The starting design was a 63-residue minibinder whose two helices lay against an AHH domain-containing protein from Gammaproteobacteria.

Target sequence: MFVEKHHPTTKLANNLTAAGEPKPTKNHEPHHIIPGSGRFRKAEMRAARLNLHMHKIGINAPVNGVWLTNYAKHTDFNWEAPKSPAHRSIHTFNYETWISSKFSKGIPSKQHFEANLLRVKMELKSGTYPKEVLEAKNEVWKG

Starting design: QSDSDKDESPEEKEERKRRFLKSLRKEGDQMAEIMEALGDSGKFSDSFKAFLKNFLDFLDKNQ

Backbone model:
């Protein structure tokens, strides 16, 4: 249900492109803000995906997607890795805590839900996401 | 990763940077529109408003 077909990243990439967000370089991969599957906080990630569905937002909708570089050495902005996270580094335990804090609890309006997705997208693109996201697992941190 | 990174000229890098910053500005504008449409109904925290202000300041610094 929450994962479309057998190639969800291909669909996300196509949808981003069709919405006017083309792949910036060969060294970018599409990233699901709310992931298609959880690794650490599985129940919370499932709840976030349910909230997407309740608001009629597909897992592969552009609002749930962002282009991130493949590796830290490739950046969007002066090509500096530390500001925008690498796609292959971002999906940590603390990432799922952060996503859970915004999308897994409460019953936000569709407009607030989409605003939080856009905020996370902006934070990822600009490197202004919480520093804890890339740090070692922190069970005290609330997101 | 590959030789493809070496193919981008200085002009192409600057154009990519301009497109990137333009996309960020567009997202900031979309966020401001959402916040304005919802008004001061009390649905956006001070933290959320501060985020948007800091984001726009970031864009101004990186023109």
């Amino acid at each position: 249900m929450f994962v479309e077909k057998h190639h969800p990243t291909t669909k996300l990439a196509n949808n981003l492109t069709a919405a006017g967000e083309p792949k910036p370089t060969k060294n970018h991969e599409p990233h699901h803000i709310i992931p298609g599957s959880g690794r650490f906080r599985k129940a919370e990630m499932r709840a976030a995906r349910l909230n997407l569905h309740m608001h009629k937002i597909g897992i592969n909708a552009p609002v749930n997607g962002v282009w991130l570089t493949n590796y830290a050495k490739h950046t969007d902005f002066n090509w500096e890795a530390p500001k925008s996270p690498a796609h292959r580094s971002i999906h940590t335990f603390n990432y799922e805590t952060w996503i859970s804090s915004k999308f897994s609890k409460g019953i936000p309006s569709k407009q607030h839900f989409e605003a939080n997705l856009l905020r996370v997208k902006m934070e990822l693109k600009s490197g202004t996401y919480p520093k804890e996201v890339l740090e070692a697992k922190n069970e005290v941190w609330k997101g | 990763q590959s030789d493809s990174d070496k193919d981008e000229s200085p002009e192409e890098k600057e154009e990519r940077k301009r497109r990137f910053l333009k996309s960020l500005r567009k997202e900031g504008d979309q966020m401001a529109e959402i916040m304005e449409a919802l008004g001061d109904s009390g649905k956006f925290s001070d933290s959320f408003k501060a985020f948007l202000k800091n984001f726009l300041d970031f864009l101004d610094k990186n023109q």

All structures and changes in binding described here came from computation, not experiment.

Both binder helices rested on the target helix running from Gln111 to Ser126. From the first, Met31, Ile34 and Leu38 covered target Gln111, His112, Ala115, Leu118 and Arg119, while Phe20, Ser23, Leu24 and Glu27 gathered around target Lys125. Phe44, in the connecting loop, lay against target His112 and Ala115. From the second helix, Phe48, Phe51 and Phe55 lined the target from Ala115 to Ser126. This design was the first template, meaning the best design so far, from which each mutant was made and against which it was judged.

## Mutant 1: Lys17Trp, Asn62Tyr

Lys17, in the first helix, lay against target Phe77 and Trp79, while Asn62, near the binder's C-terminus, had no steady partner. Predicted affinity declined from that of the template, which was kept. Trp17 touched only Trp79, Tyr62 remained free, and the binder shifted. The bulky ring may have fitted the target loop less well, but the two mutations were not separated.

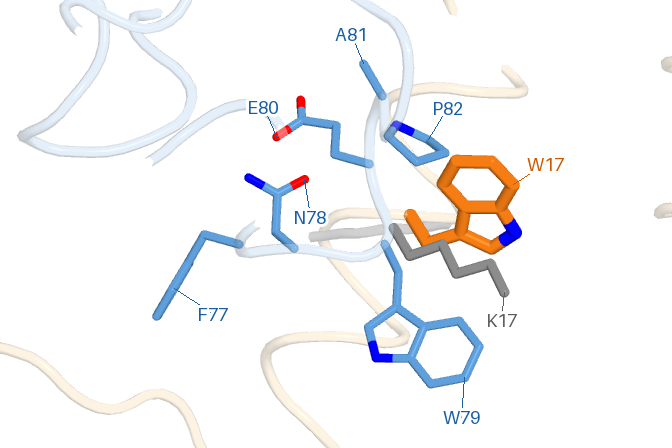
Lys17Trp near target Phe77 and Trp79, with the old side chain gray, the new one orange and target residues blue. Throughout, dashed lines are the polar contacts of just the one model drawn; a bond that most other predictions lack is treated as absent in the text.

## Mutant 2: Arg16Val, Arg19Val, Phe20Lys, Asn62Ile

In the first helix, Arg16 touched target Thr25, Arg19 grazed Pro24, and Phe20 lay against Asp76, Phe77 and Lys125. Binder Asn62 was free. Together, the mutations weakened the modelled interaction and were dropped. Val16 touched target Pro24 and Thr25, Val19 had no partner, and Ile62 brushed Trp79 and Glu80. Lys20 hydrogen-bonded to target Ser84 and the Lys125 backbone, which perhaps did not repay the cost of placing one lysine beside another.

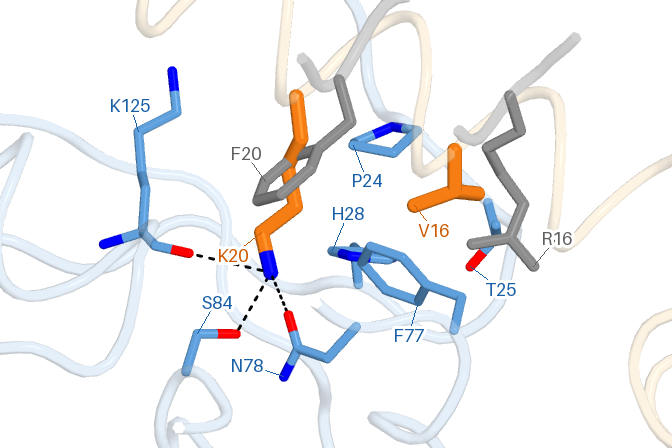
Phe20Lys and Arg16Val with target Pro24, Thr25, Phe77, Ser84 and Lys125.

## Mutant 3: Glu27Asp

Glu27, in the first helix, formed a salt bridge with target Lys125 and touched Leu118, Lys121 and Met122, close to the like charge of target Glu21. The predicted outcome for target engagement was an improvement, and this mutant became the template. Asp27 kept the salt bridge and stayed near Glu21, while binder Lys26 gained a hydrogen bond to the target's Ala19 backbone. Being one methylene shorter, aspartate may have let the helix settle more comfortably.

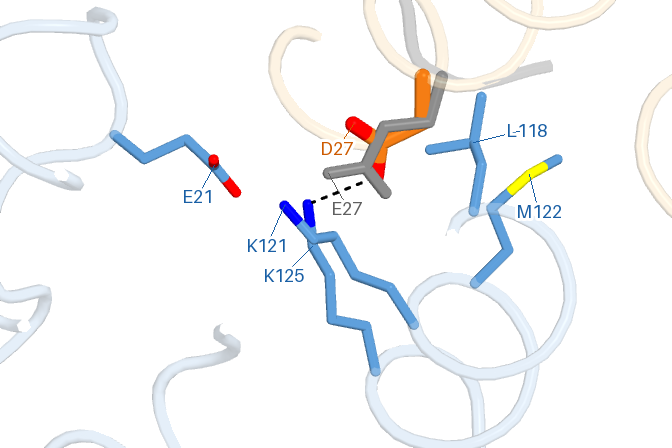
Glu27Asp among target Glu21, Leu118, Lys121, Met122 and Lys125.

## Mutant 4: Asp5Gln, Phe20Arg, Lys43Arg, Phe51Gln

In the binder's loops, Asp5 was free and Lys43 grazed target His112. Phe20 touched target Trp79 and Lys125, and Phe51 covered Arg119, Met122 and Glu123. Set against the template, the mutant was predicted to bind far more weakly. It could not be placed reliably, so its contacts were unknown. Trading two interface rings for polar side chains was a plausible cause.

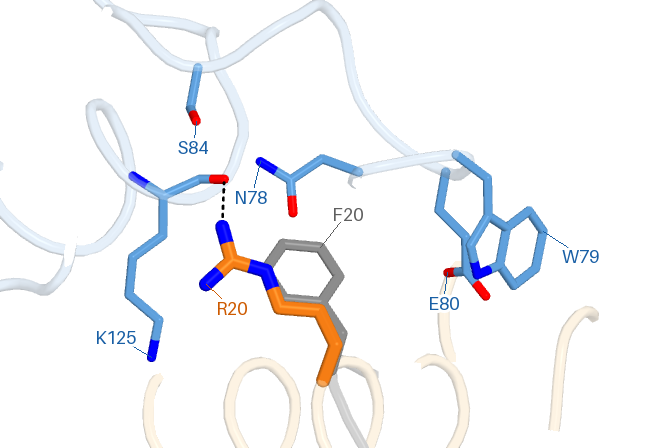
Phe20Arg with target Asn78, Trp79 and Lys125.

## Mutant 5: Asp5Tyr, Lys26Met

Asp5, in the N-terminal tail, had no steady contact, and binder Lys26 hydrogen-bonded to the target's Ala19 backbone. The mutant gained predicted affinity, and both mutations entered the template. Met26 lay against target Glu21, Tyr5 brushed target Phe77, and Asp27 now reached target Lys121. Added nonpolar contact may have helped, though neither mutation could be credited alone.

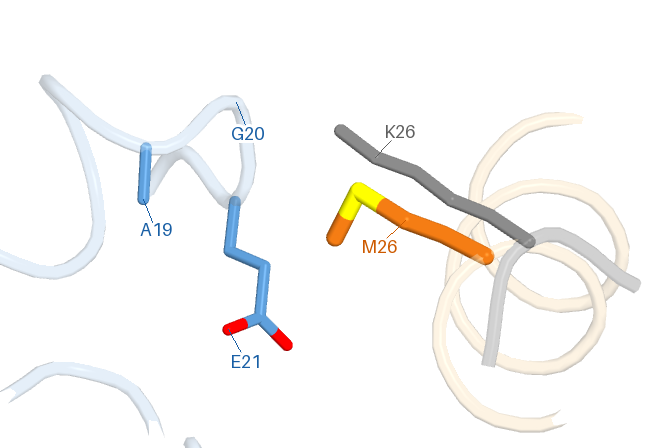
Lys26Met beside target Ala19, Gly20 and Glu21.

## Mutant 6: Asp27Ala

Asp27 paired with target Lys125 and touched Leu118, Lys121 and Met122. Computed affinity fell steeply from the template's. Ala27 retained only the Met122 contact. As a single mutation, this was good evidence that the aspartate mattered, probably through both its charge and its packing.

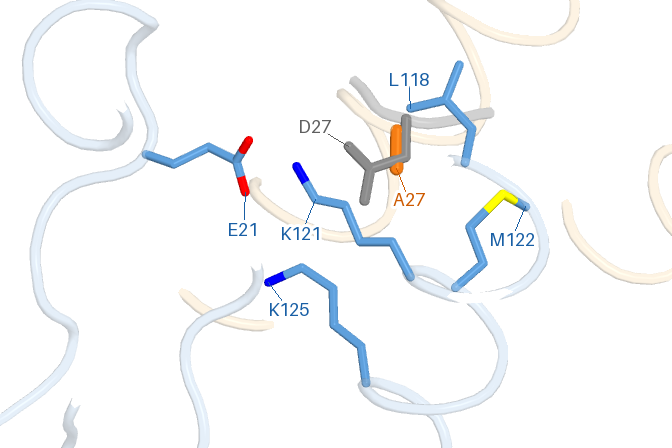
Asp27Ala with target Leu118, Lys121, Met122 and Lys125.

## Mutant 7: Ser4Tyr, Asp27Glu

Ser4, in the tail, touched target His74, and Asp27 held its salt bridge to target Lys125. This pair greatly weakened the predicted interaction. Tyr4 added a contact with target Asn27, and Glu27 bridged to both Lys121 and Lys125, but binder Phe20, Met26 and Phe55 all lost contacts. The longer acid may have displaced its neighbours, consistent with mutant 3, although Tyr4 could have shared the blame.

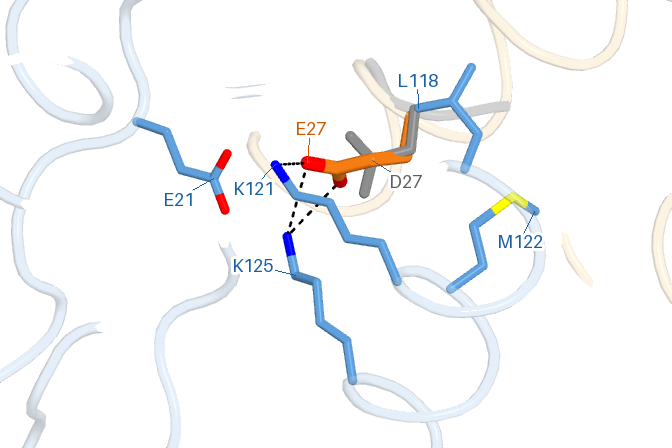
Asp27Glu with target Glu21, Lys121 and Lys125.

## Mutant 8: Phe20Arg, Phe48Glu

Phe20 rested on target Asn78 and Lys125, and Phe48, in the second helix, on Ala115, Asn116 and Arg119. The computed outcome was a large loss of engagement. The binder shifted, and neither new side chain found a steady partner. Target Lys125 may have repelled Arg20, but the part played by Glu48 could not be separated out.

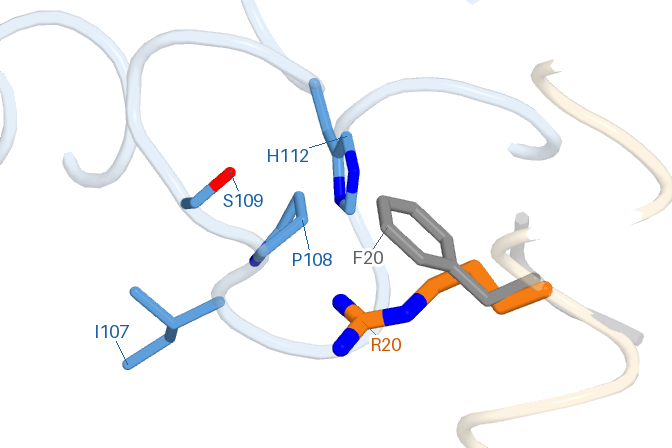
Phe20Arg, with the old binder laid onto the new pose, near target Ile107, Pro108, Ser109 and His112.

## Mutant 9: Ser4Asn, Phe55Met

Ser4 touched target His74, while Phe55, in the second helix, covered target Met122 and Ser126. In the model, this mutant bound far more weakly than the template. The binder moved, leaving Asn4 free and Met55 against target Trp79, and Met31 lost touch with target Arg119. In this template, the rigid ring may have helped hold the second helix in place.

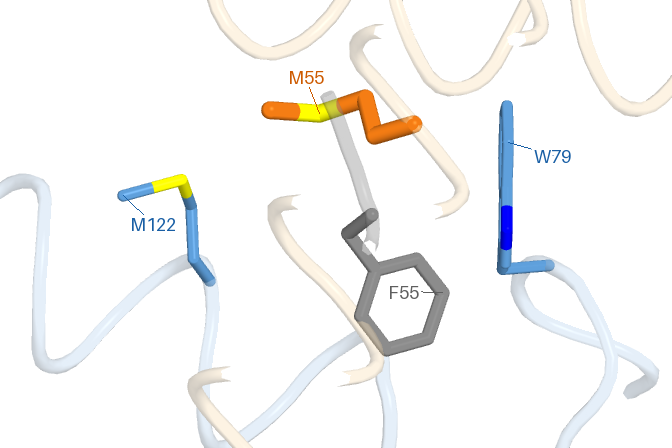
Phe55Met, with the old binder laid onto the new pose, near target Trp79 and Met122.

## Mutant 10: Ser2Asp, Ser4Asp, Met26Ser, Asp27Asn

Ser2 grazed target Thr75, Ser4 touched His74, Met26 lay on Glu21, and Asp27 paired with Lys125. The mutant was predicted to lose a great deal of affinity. Asp2 brushed target His74 and Asp4 formed a salt bridge with the target's Lys26, but Ser26 had no partner. Binder Asn27 offered Lys125 only a hydrogen bond. Since asparagine resembles aspartate in shape, the missing charge was a likely contributor.

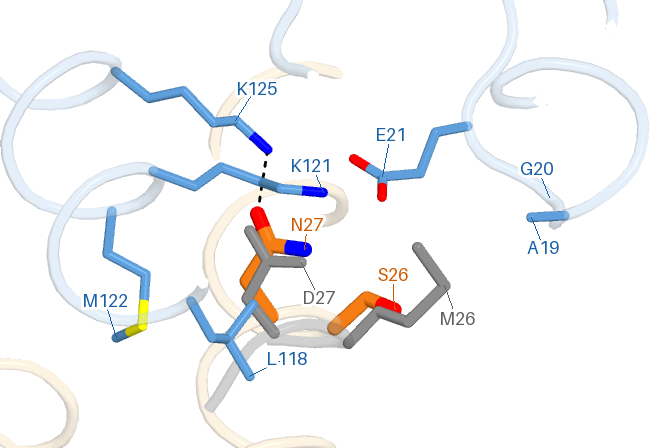
Asp27Asn and Met26Ser with target Glu21, Met122 and Lys125.

## Mutant 11: Glu8Leu, Phe48Asp

Glu8 lay free in the tail, and Phe48 touched target Ala115, Asn116 and Arg119. Predicted affinity improved on the template's, and both mutations were carried forward. Asp48 formed a salt bridge with Arg119, and neighbouring binder Ser47 gained a hydrogen bond to the same arginine. Leu8 made no steady contact, so charge pairing was the likelier explanation, though it was not tested alone. Glutamate had made no such bridge in mutant 8, where Arg20 accompanied it and the binder shifted.

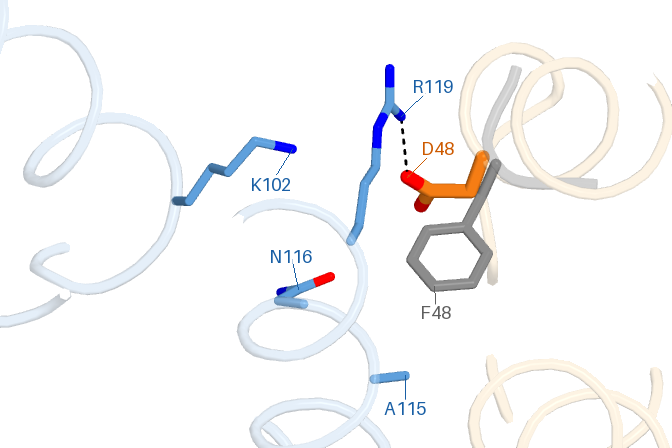
Phe48Asp with target Ala115, Asn116 and Arg119.

## Mutant 12: Lys43Gly, Phe55Met

Lys43, in the connecting loop, grazed target His112, and Phe55 covered target Met122 and Ser126. The pair sharply weakened the modelled interaction. The binder shifted, neither new residue held a contact, and the backbone hydrogen bond from binder Gly42 to His112 disappeared. A more flexible loop combined with the loss of the ring may have unseated the helices.

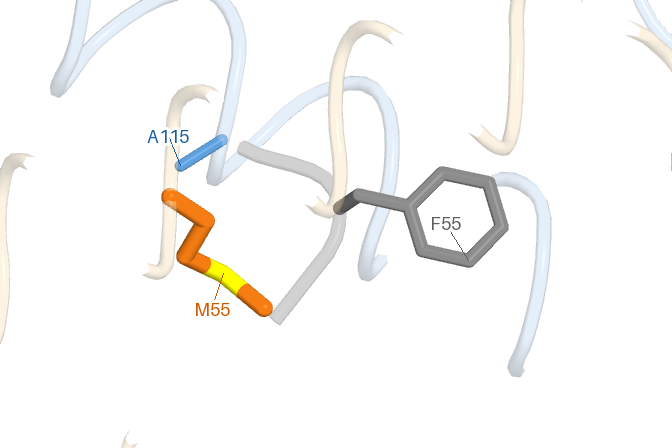
Phe55Met, with the old binder laid onto the new pose, near target Ala115.

## Mutant 13: Met26Lys, Lys43Gly

Met26 by now only brushed target Ala19, as Lys43 did target His112. The predicted outcome was essentially no change in engagement, and the template stayed. Binder Lys26 recovered its hydrogen bond to the Ala19 backbone, and Gly43 still grazed His112. Both positions seemed tolerant, which cast suspicion on Phe55Met in the previous mutant.

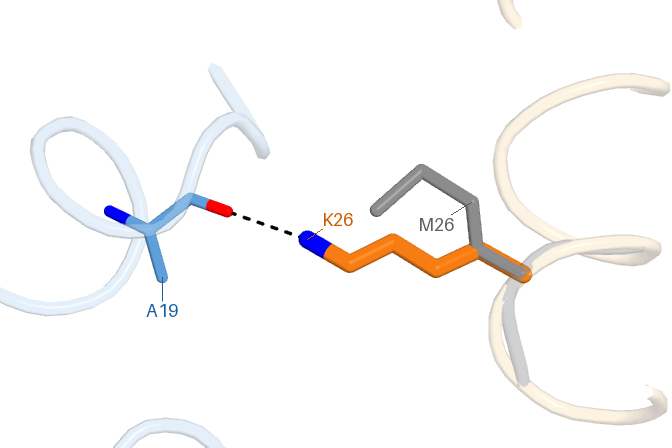
Met26Lys beside target Ala19.

## Mutant 14: Asp3Val, Tyr5Ile, Arg16Gln, Ser23Glu

In the tail, Asp3 touched the target's Lys26, and Tyr5 lay on Phe77 and Trp79. In the first helix, Arg16 skimmed target Pro24, Thr25 and Phe77, and Ser23 hydrogen-bonded to Lys125. Compared with the template, the mutant was expected to bind far more weakly. No dependable placement emerged, so contacts could not explain the loss.

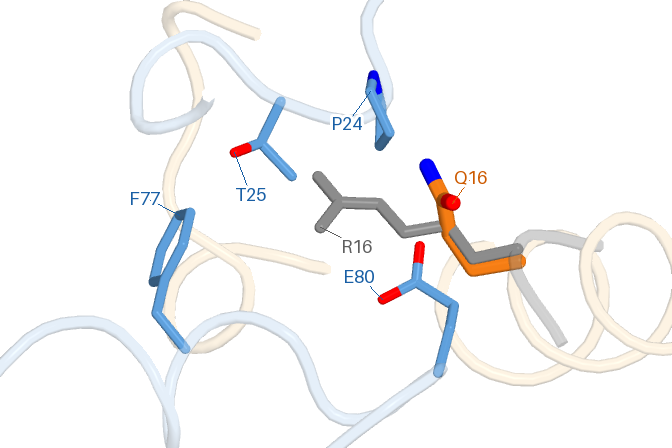
Arg16Gln, with the mutant laid onto the earlier design's pose, near target Pro24, Thr25 and Phe77.

## Mutant 15: Met26Lys, Gly28Ala, Lys43Gly, Phe55Met

Met26, Gly28 and Lys43 lightly touched target Ala19, Met122 and His112, respectively, and Phe55 covered Met122 and Ser126. The mutant gained predicted affinity, and all four mutations entered the template. Binder Lys26 hydrogen-bonded to the Ala19 backbone, Ala28 and Gly43 made only glancing contact, and Met55 stayed on Met122.

Gly28Ala was the only mutation not tried before. Alanine favors a helix more than glycine does, so it may have steadied the first helix enough to accommodate Met55. The contacts alone did not explain the gain, however, and the credit belonged to the combination.

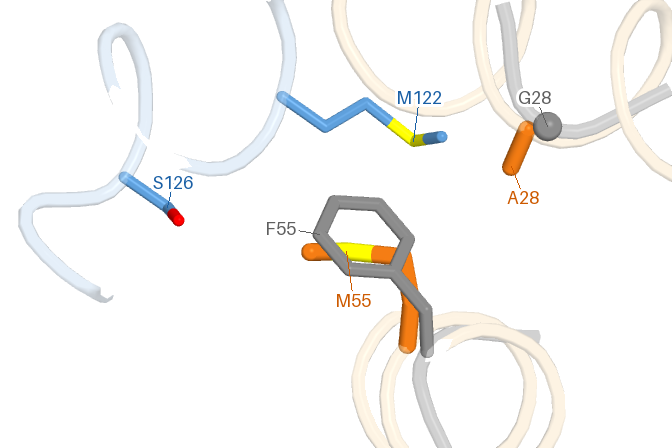
Phe55Met and Gly28Ala with target Met122 and Ser126.

## Mutant 16: Asp3Glu, Tyr5Asp, Lys17Arg, Ser47Asp

Asp3 touched the target's Lys26, Tyr5 its Asp76 and Phe77, and Lys17 its Trp79, while Ser47 hydrogen-bonded to its Arg119. Computed affinity showed no real departure from the template, which was retained. Asp47 formed a salt bridge with Arg119, but Asp5 sat near the like charge of Asp76. Glu3 and Arg17 merely brushed Phe77 and Trp79, respectively. Gains and losses may have cancelled.

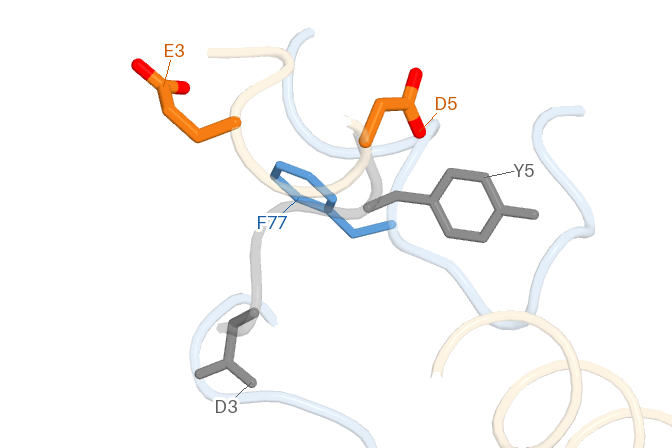
Asp3Glu and Tyr5Asp, with the old binder laid onto the new pose, near target Phe77.

## Mutant 17: Leu21Val

Binder Leu21, in the first helix, had no lasting contact with the target. The mutation left the predicted interaction about the same and was not kept. Val21 made no steady contact either, which probably explained why a smaller hydrophobic side chain mattered little.

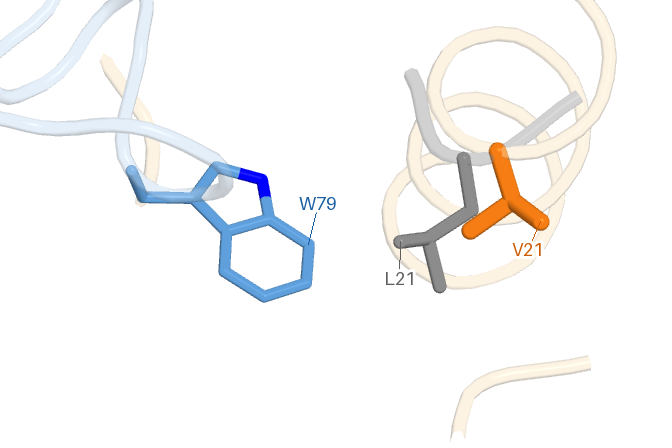
Leu21Val with target Trp79.

## Mutant 18: Lys17Trp, Ser47Gln

Lys17 rested on target Trp79, and Ser47 hydrogen-bonded to target Arg119. The modelled outcome was no appreciable change in engagement, so the template stood. Trp17 only skimmed target Trp79 and Glu80, and Gln47 grazed Arg119. Neither original contact seemed essential here and, as in mutant 1, tryptophan brought no evident benefit.

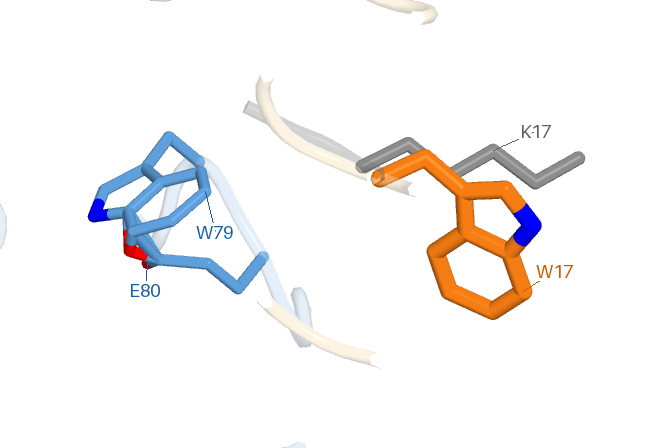
Lys17Trp with target Trp79 and Glu80.

## Mutant 19: Met31Ile, Phe44Asp

Met31, in the first helix, lay across target Leu118, Arg119 and Met122, and Phe44, in the loop, covered His112 and Ala115. The mutant was predicted to bind far more weakly than the template and was dropped. Ile31 exchanged Met122 for Ala115, Asp44 had no partner, and binder Gly42 lost its hydrogen bond to His112. Removing the ring probably unseated the loop, though the branched isoleucine may also have contributed.

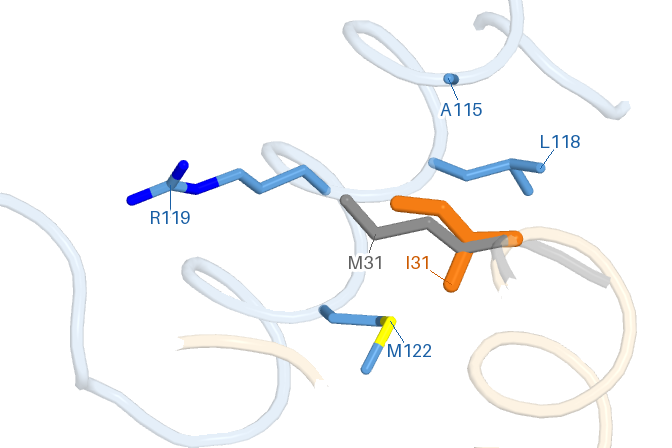
Met31Ile with target Ala115, Leu118, Arg119 and Met122.

## The final design

Mutant 15 was the best design overall, with far better predicted binding than the start. It carried Asp5Tyr, Glu8Leu, Glu27Asp, Gly28Ala, Lys43Gly, Phe48Asp and Phe55Met, position 26 having returned to lysine, and its interface was modelled with confidence.

Final sequence: QSDSYKDLSPEEKEERKRRFLKSLRKDADQMAEIMEALGDSGGFSDSDKAFLKNMLDFLDKNQ

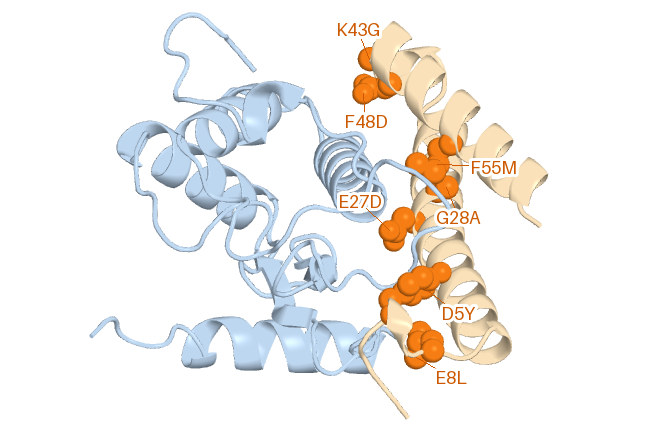
The final complex, with the target pale blue, the binder pale orange and side chains that differ from the start as orange spheres.

The predictions favored a binder that covered the target helix with hydrophobic side chains and met its positive charges with short acids. The clearest preference was for aspartate at binder position 27, opposite target Lys125. Asp48, opposite target Arg119, was also favored, on less direct evidence. Binder Leu24, Met31, Ile34, Leu38, Phe44 and Phe51 supplied the nonpolar cover, with Phe20 and Ser23 flanking Lys125, although none of these was tested alone. Binder positions 17, 21, 26, 43 and 47 appeared more forgiving.

The predictions disfavored alanine, asparagine or glutamate at position 27, as well as combinations that put a positive charge at position 20 or polar residues in place of Phe44 or Phe51. Methionine at position 55 was favored only in the company of Lys26, Ala28 and Gly43, so its value appeared to depend on the rest of the binder.